Side-chain swaps in a nanobody against the PRD domain of ManR

A loop tyrosine, next in sequence to a helical methionine, marks the site studied here on the PRD domain of the Bacillus subtilis transcriptional regulator ManR. All structures, and every gain, loss or neutral effect described, are computed estimates rather than measurements.

Target sequence: LENAVLPKVVGHLINRVSELKMMDFHKDQDLINGLNIHLNTVLQRLSYDLSVANPMLNDIKKMYPYLFHLIIDVLEDINQTFDLHIPEEEAAYLTLHFQAAIERMQGS

Starting nanobody: QLQLVESGGGLVQAGGSMRLSCAASGSISGYLMGWHRQAPGKQRELVAAIRSSATSYDDSVKGRFTISRDNTKNTVYLQMNSLKVEDTAVYYCARYDLPSLEVDYWGQGTQVTVSS

The two are predicted to dock like this:
């Protein structure tokens, strides 16, 4: 199943997080690749109305609370813009991808 | 194939302290690592997690347990203070796969027994 909306969702996500963090993520190929792979899986799960339990959701929220809430806000915008139902549990995955990208930019 | 080996478990009296170690056969730098525990008749539960310097704790151990890591030794630690009988369990070290947030490697476990 081809997912034509995926590039738009990934682009929107990168644009919004880059704006809110005041950091340019558009050149981070590891982030782009990771987001495409993960979000492709997410959008496939939504097409089949499958749910995924994520035992780490609360732990990621505790570990990176500011970035997690920023990602939640962006996901709400994405869901409204693209008429999607990406669940809160996916914010944990996105948070880790962007946290890794932040660390790459900061040399940590 | 990564191997995780826990050590440091044993018998301790309530109120005591114990430090668990998880030695990895390869690099753990940049990975999300965790300690889980499984008490008799119960499901395995996440106790603490660490990635780089960020940490998370189950509410039942917060303030008593400290997770840490030494990347030069490829080792994750769990310092357990003010131990309670309900902390009795087999403790497992875990490494997580980033895209799925599922455990991709488990240790064999180390028994911690807290006596009253």
């Amino acid at each position: 199943l081809e997912n034509a909306v995926l590039p738009k969702v990934v682009g929107h996500l990168i644009n919004r997080v880059s704006e809110l963090k005041m950091m340019d993520f558009h050149k981070d190929q590891d982030l782009i690749n990771g987001l495409n792979i993960h979000l492709n899986t997410v959008l496939q799960r939504l097409s089949y109305d499958l749910s995924v339990a994520n035992p780490m959701l609360n732990d990621i929220k505790k570990m990176y609370p500011y970035l997690f809430h920023l990602i939640i806000d962006v996901l709400e915008d994405i869901n409204q813009t693209f008429d999607l139902h990406i669940p809160e549990e996916e914010a944990a995955y996105l948070t880790l991808h962007f946290q890794a990208a932040i660390e790459r930019m900061q040399g940590s | 194939q990564l191997q995780l080996v826990e050590s440091g478990g044993g018998l301790v009296q309530a109120g005591g302290s114990m430090r668990l170690s998880c030695a990895a056969s390869g690099s753990i730098s940049g990975y999300l690592m965790g300690w889980h525990r499984q008490a008799p008749g119960k499901q395995r539960e996440l106790v603490a997690a660490i990635r780089s310097s960020a940490t998370s704790y189950d509410d039942s151990v917060k303030g008593r347990f400290t997770i840490s890591r030494d990347n030069t030794k490829n080792t994750v630690y769990l310092q357990m203070n003010s131990l309670k009988v309900e902390d009795t369990a087999v403790y497992y070290c875990a490494r997580y796969d980033l895209p799925s947030l599922e455990v991709d490697y488990w240790g064999q476990g180390t028994q911690v027994t807290v006596s009253s």

Both chains are numbered sequentially, without an antibody numbering scheme. At the start, binder L32, L46, Y96 and L101 gather around target M56. In CDR2, R51 hydrogen-bonds to the loop tyrosine, target Y64, and forms a salt bridge with target E103, while CDR3 reaches target Y93 and L96. Each step is compared with the parent sequence, the best design up to that point, and all swaps are in the binder.

Step 1 makes S56H in CDR2, and the modelled interaction gets weaker. The serine hydrogen-bonds to target D59 and lies against target M63, whereas the histidine variant cannot be placed reliably. A ring may be too large for a spot that suits a small hydroxyl group.

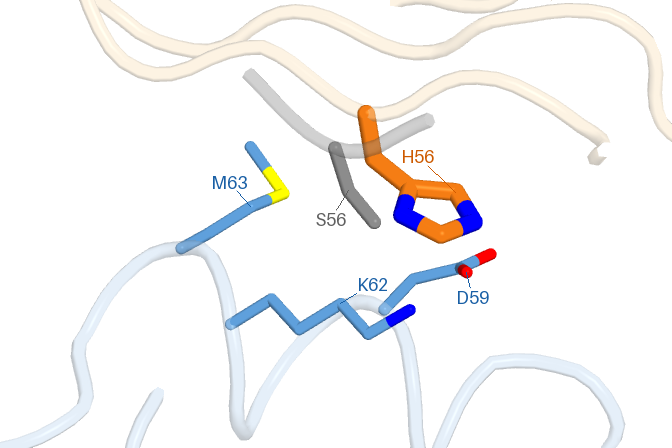
S56H near target D59, K62 and M63, with the old side chain gray, the new one orange and target residues blue, as in all close-ups. In every panel, a dashed line is a polar contact in that particular model; a bond that most other predictions lack is treated as absent in the text.

Step 2, S56K, is disfavored by the calculation. Lysine could in principle pair with target D59, the serine's hydrogen-bond partner, but no dependable binding geometry emerges. Opposite charge apparently does not make up for a long, flexible chain here.

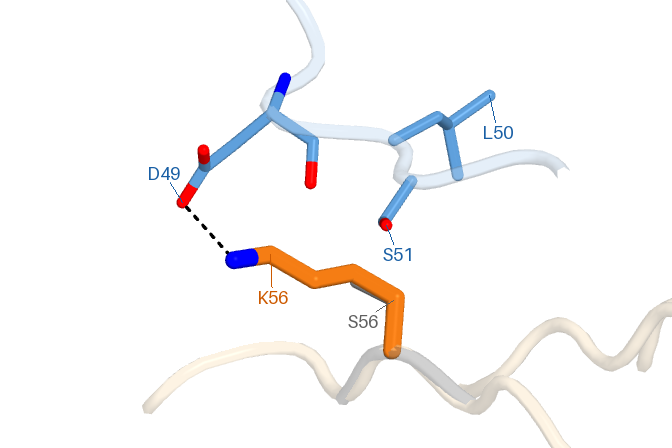
S56K with target D49, L50 and S51, the old binder superimposed on the new pose.

Step 3 combines S56H with S100Y in CDR3, giving a weaker modelled interaction. In the parent sequence, S56 bonds to target D59 and S100 has a backbone hydrogen bond with target Y93. The variant's placement is uncertain, so the fate of neither bond can be read.

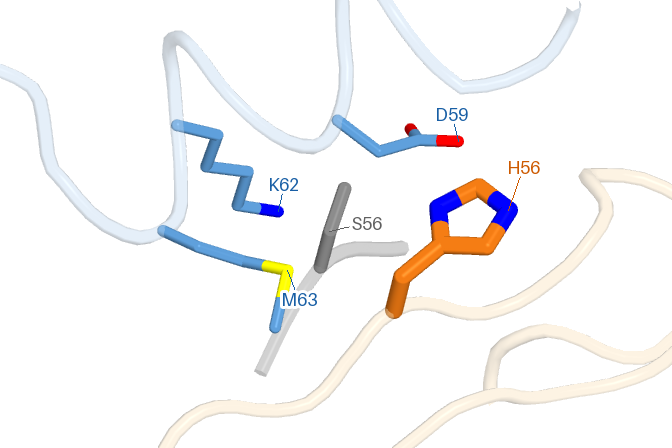
S56H in step 3, with target D59, K62 and M63.

In step 4, S56H is paired with P99S, and the calculation disfavors the pair. The CDR3 proline only grazes target H38 and Y93. Serine should loosen the loop, but any added flexibility fails to give the histidine variant a trustworthy pose.

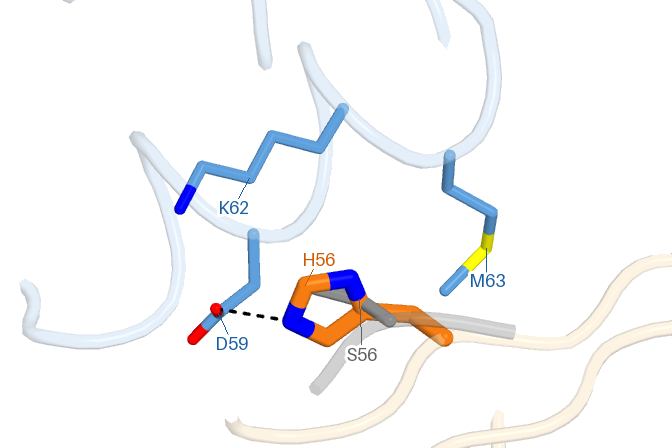
S56H in step 4, with target D59, K62 and M63.

Step 5 tests Y96I in CDR3, which weakens the modelled interaction. The tyrosine rests on target M56, and with isoleucine the complex is poorly defined. Aromatic rings pair well with methionine, and a shorter, branched chain may fail to reach it despite being hydrophobic.

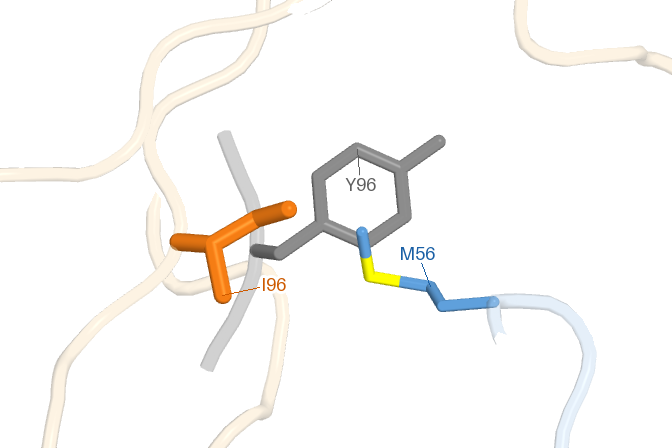
Y96I beside target M56.

Step 6 takes S100Y alone, and it is disfavored by the calculation. The parent sequence's backbone hydrogen bond with target Y93 gives way to an uncertain pose. Even a backbone contact can depend on side-chain size, and tyrosine may prevent the close approach it needs.

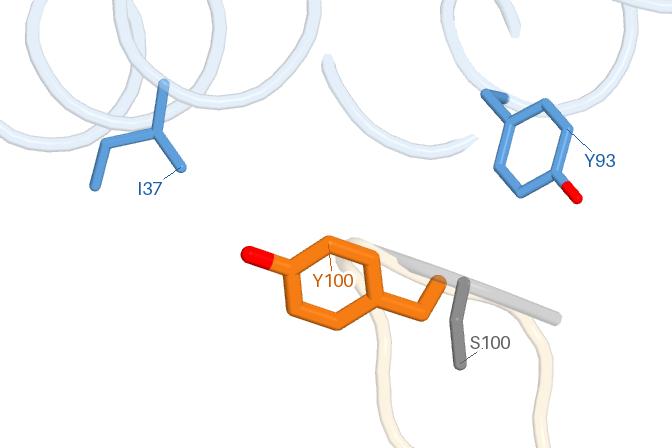
S100Y with target I37 and Y93.

With R51F and P99F together in step 7, the modelled interaction gets stronger. The arginine's salt bridge with target E103 disappears, but F51 lies against target Y64, L96 and Q99 and has a backbone hydrogen bond with Y64. Binder S52 now hydrogen-bonds to E103, so that acid still has a polar partner. F99, like the proline, only skims target H38 and Y93.

Elsewhere, binder L46 leaves target D59, and the backbone hydrogen bonds of binder Y57 with target K62 and binder S100 with target Y93 are lost. The new aromatic packing at position 51 could outweigh these losses, but neither swap is tested alone, so the credit belongs to the pair. Both enter the parent sequence.

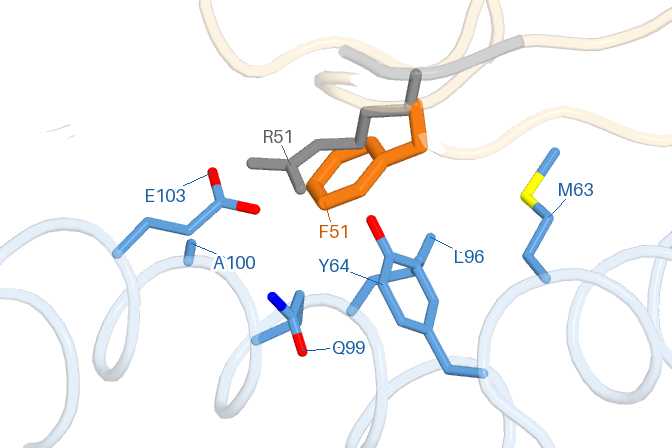
R51F among target M63, Y64, L96, Q99, A100 and E103.

Step 8 introduces A54M and S100Y, and the modelled interaction becomes far weaker. Beforehand, A54 in CDR2 sits against target M63 and Y64, and S100 has no persistent contact. The variant has no reliable pose. Both swaps add bulk, and S100Y was already unfavorable in the starting design, so the loss cannot be assigned to methionine alone.

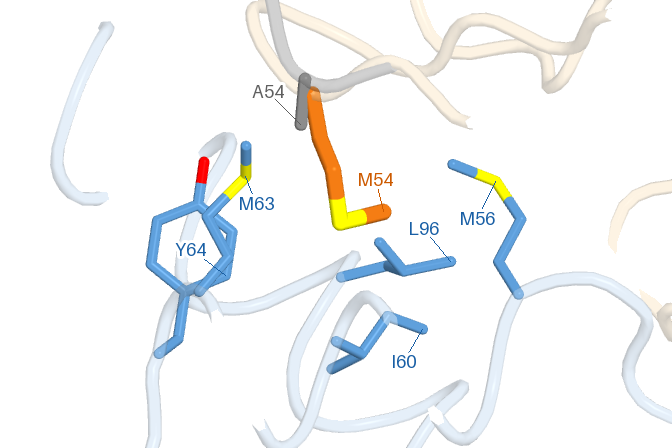
A54M with target M56, I60, M63, Y64 and L96, the old binder superimposed on the new pose.

Step 9, A54G, is slightly favored by the calculation. The alanine's packing against target M63 and Y64 is exchanged for a backbone hydrogen bond with Y64, and binder S56 gains contact with target K62. Removing the methyl group plausibly lets the loop approach more closely or turn more freely. G54 is carried forward.

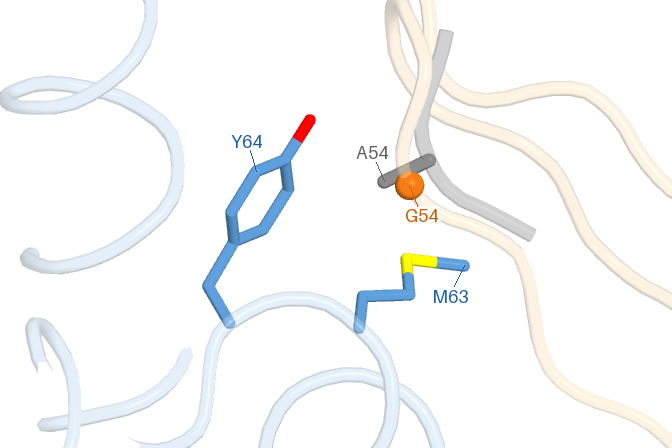
A54G beside target M63 and Y64.

G54E, in step 10, makes the modelled interaction weaker. Glutamate restores packing against target M63 and Y64 but gives up the backbone hydrogen bond. Binder S56 also loses touch with target K62, and the binder's own K62 comes close to that same lysine. The lost bond and the neighboring positive charges may cost more than is gained, even with a new contact between binder F51 and target A100.

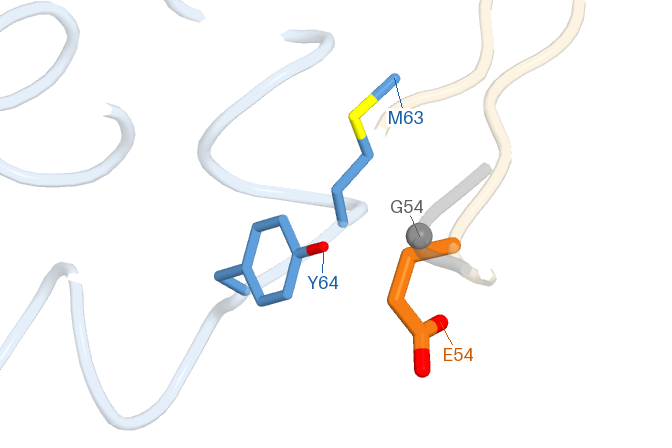
G54E beside target M63 and Y64.

Step 11 makes F99S and leaves the modelled interaction about the same. In the current parent sequence, F99 lies against target I37 and H97, whereas serine only brushes target Y93. Binder F51 gains target A100, and binder L101 loses Y93. The ring at position 99 thus seems dispensable, which points indirectly to R51F as the useful part of step 7. The parent sequence keeps F99.

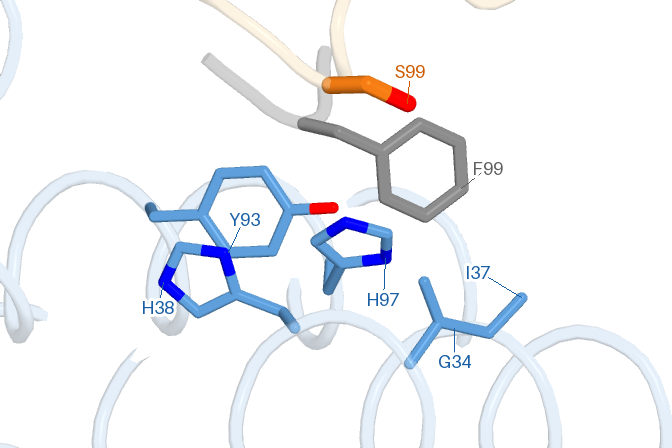
F99S with target G34, I37, H38, Y93 and H97.

Step 12 joins S52Q with S56N, and the calculation is essentially neutral. Q52 lies against target A100 and E103 without the serine's hydrogen bond to E103, a role that binder S53 takes over. N56 keeps the hydrogen bond to target D59 and the contacts with target K62 and M63. Binder F51 trades its packing against target Y64 and Q99 for A100, and binder L101 leaves target Y93. Gains and losses appear to cancel, and a compact polar residue at position 56 seems tolerable, at least in this pairing. Neither swap is retained.

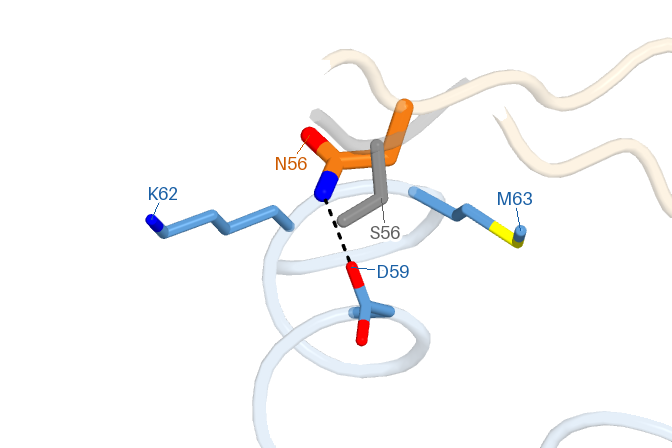
S56N with target D59, K62 and M63.

The calculation disfavors G54D in step 13. Aspartate hydrogen-bonds to target Y64 and rests against it, in place of glycine's backbone bond, but it brings a negative charge near target E103. Binder S52 loses its hydrogen bond to E103, and binder S56 its contact with target K62. New packing of binder L46, F51 and L98 against target D59, A100 and L96, respectively, does not compensate. Repulsion may add to a general cost of having a side chain here.

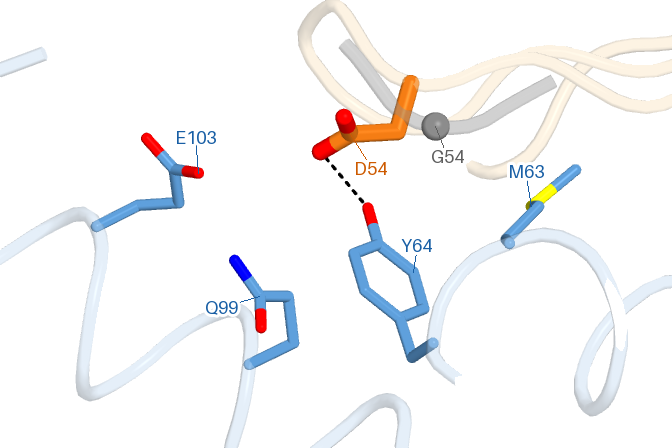
G54D with target M63, Y64, Q99 and E103.

Step 14 places T55W in CDR2, and the modelled interaction gets slightly weaker. Threonine and tryptophan both make only glancing contact with target K62 and M63, so the large ring adds little interface. Binder F51 gains target A100 and binder S53 gains a hydrogen bond to target E103, leaving the small loss unexplained by the contacts.

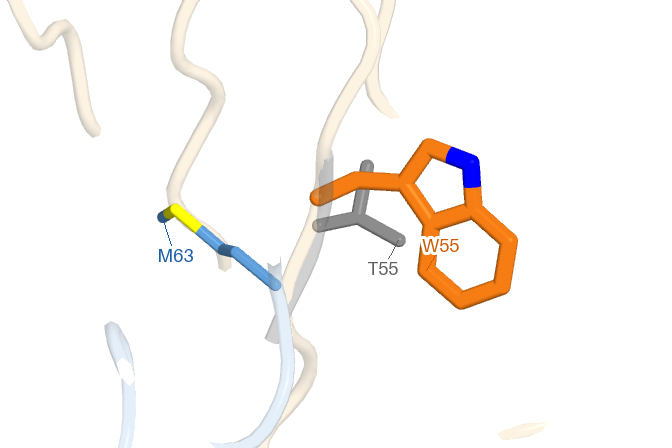
T55W near target M63.

Step 15, S52H, is favored by the calculation. Serine both hydrogen-bonds to target E103 and lies against it, while histidine keeps only the packing. The contacts do not account for the gain, although a broader ring might cover the glutamate better or carry some positive charge beside it. H52 joins the parent sequence.

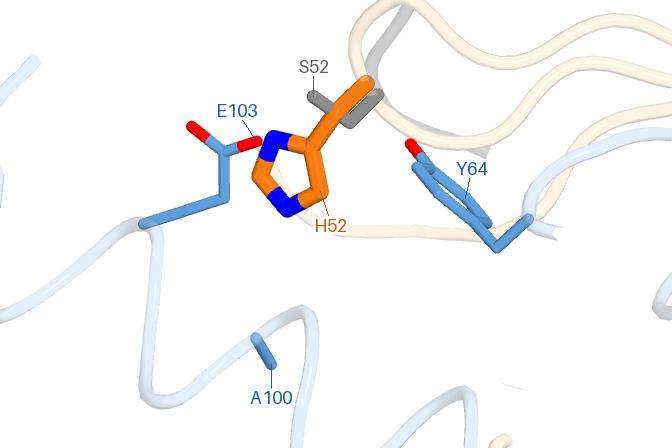
S52H with target Y64, A100 and E103.

In step 16, L98M in CDR3 makes the modelled interaction slightly stronger. By this stage the leucine is only marginally in reach of target Y93, L96 and H97, and methionine settles against L96. Its longer, unbranched chain probably spans the gap more easily. The swap is kept.

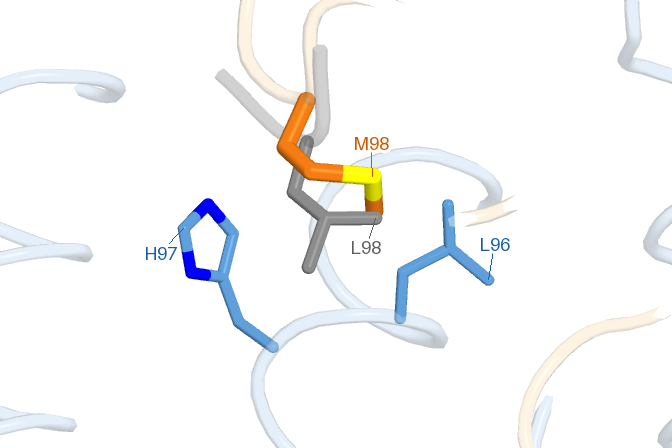
L98M beside target L96 and H97.

Step 17 makes G54F, which is strongly disfavored by the calculation. Where glycine allowed a backbone hydrogen bond with target Y64, phenylalanine yields no credible arrangement of the complex. Taken with the alanine and acidic variants, this suggests that the loop fits best with no side chain here, and that hydrophobic bulk is no remedy.

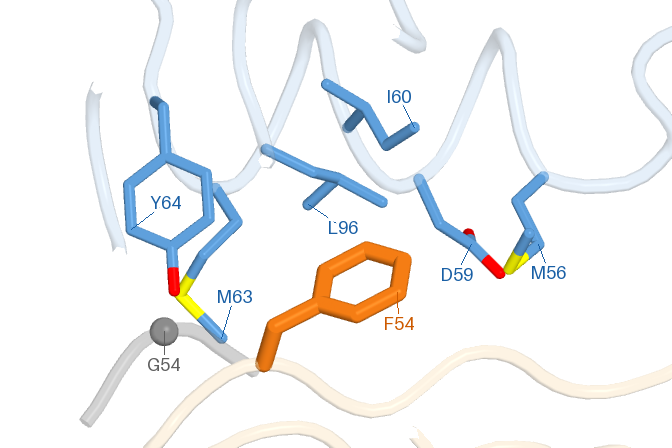
G54F with target M56, D59, I60, M63, Y64 and L96.

The best design overall comes from step 16 and carries R51F, S52H, A54G, L98M and P99F. The calculation favors it by a wide margin over the start, with moderate confidence in the predicted interface.

Final nanobody: QLQLVESGGGLVQAGGSMRLSCAASGSISGYLMGWHRQAPGKQRELVAAIFHSGTSYDDSVKGRFTISRDNTKNTVYLQMNSLKVEDTAVYYCARYDMFSLEVDYWGQGTQVTVSS

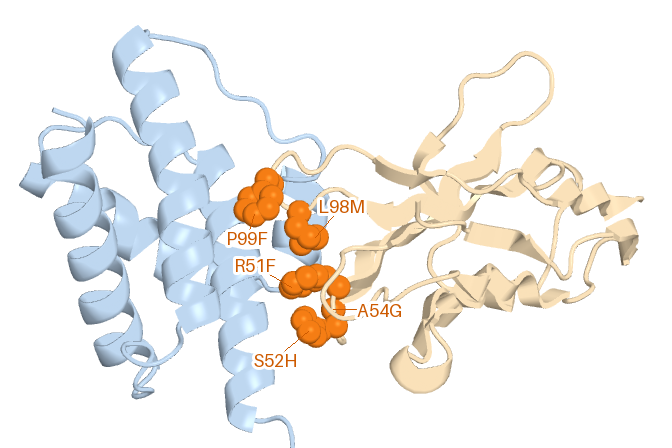
The whole final complex, with the target pale blue, the binder pale orange and side chains that differ from the start as orange spheres.

For this target, the predictions favor hydrophobic cover of M56, M63, Y64 and L96, held by a few close hydrogen bonds. Binder L32, L46, L101 and the aromatic Y96 surround target M56. Phenylalanine at binder position 51 spans target Y64, L96 and Q99, histidine at 52 suits target E103, and methionine at 98 offers a small advantage against target L96. Binder position 54 does best as glycine, bonded through the backbone to target Y64, and position 56 calls for a small hydrogen-bond donor facing target D59. Serine suits binder position 100, whose backbone bond with target Y93 is present again in the final model, while position 99 accepts phenylalanine or serine about equally. On the binder, the predictions argue against bulky or acidic residues at 54, histidine or lysine at 56, isoleucine at 96, tyrosine at 100 and, more mildly, tryptophan at 55.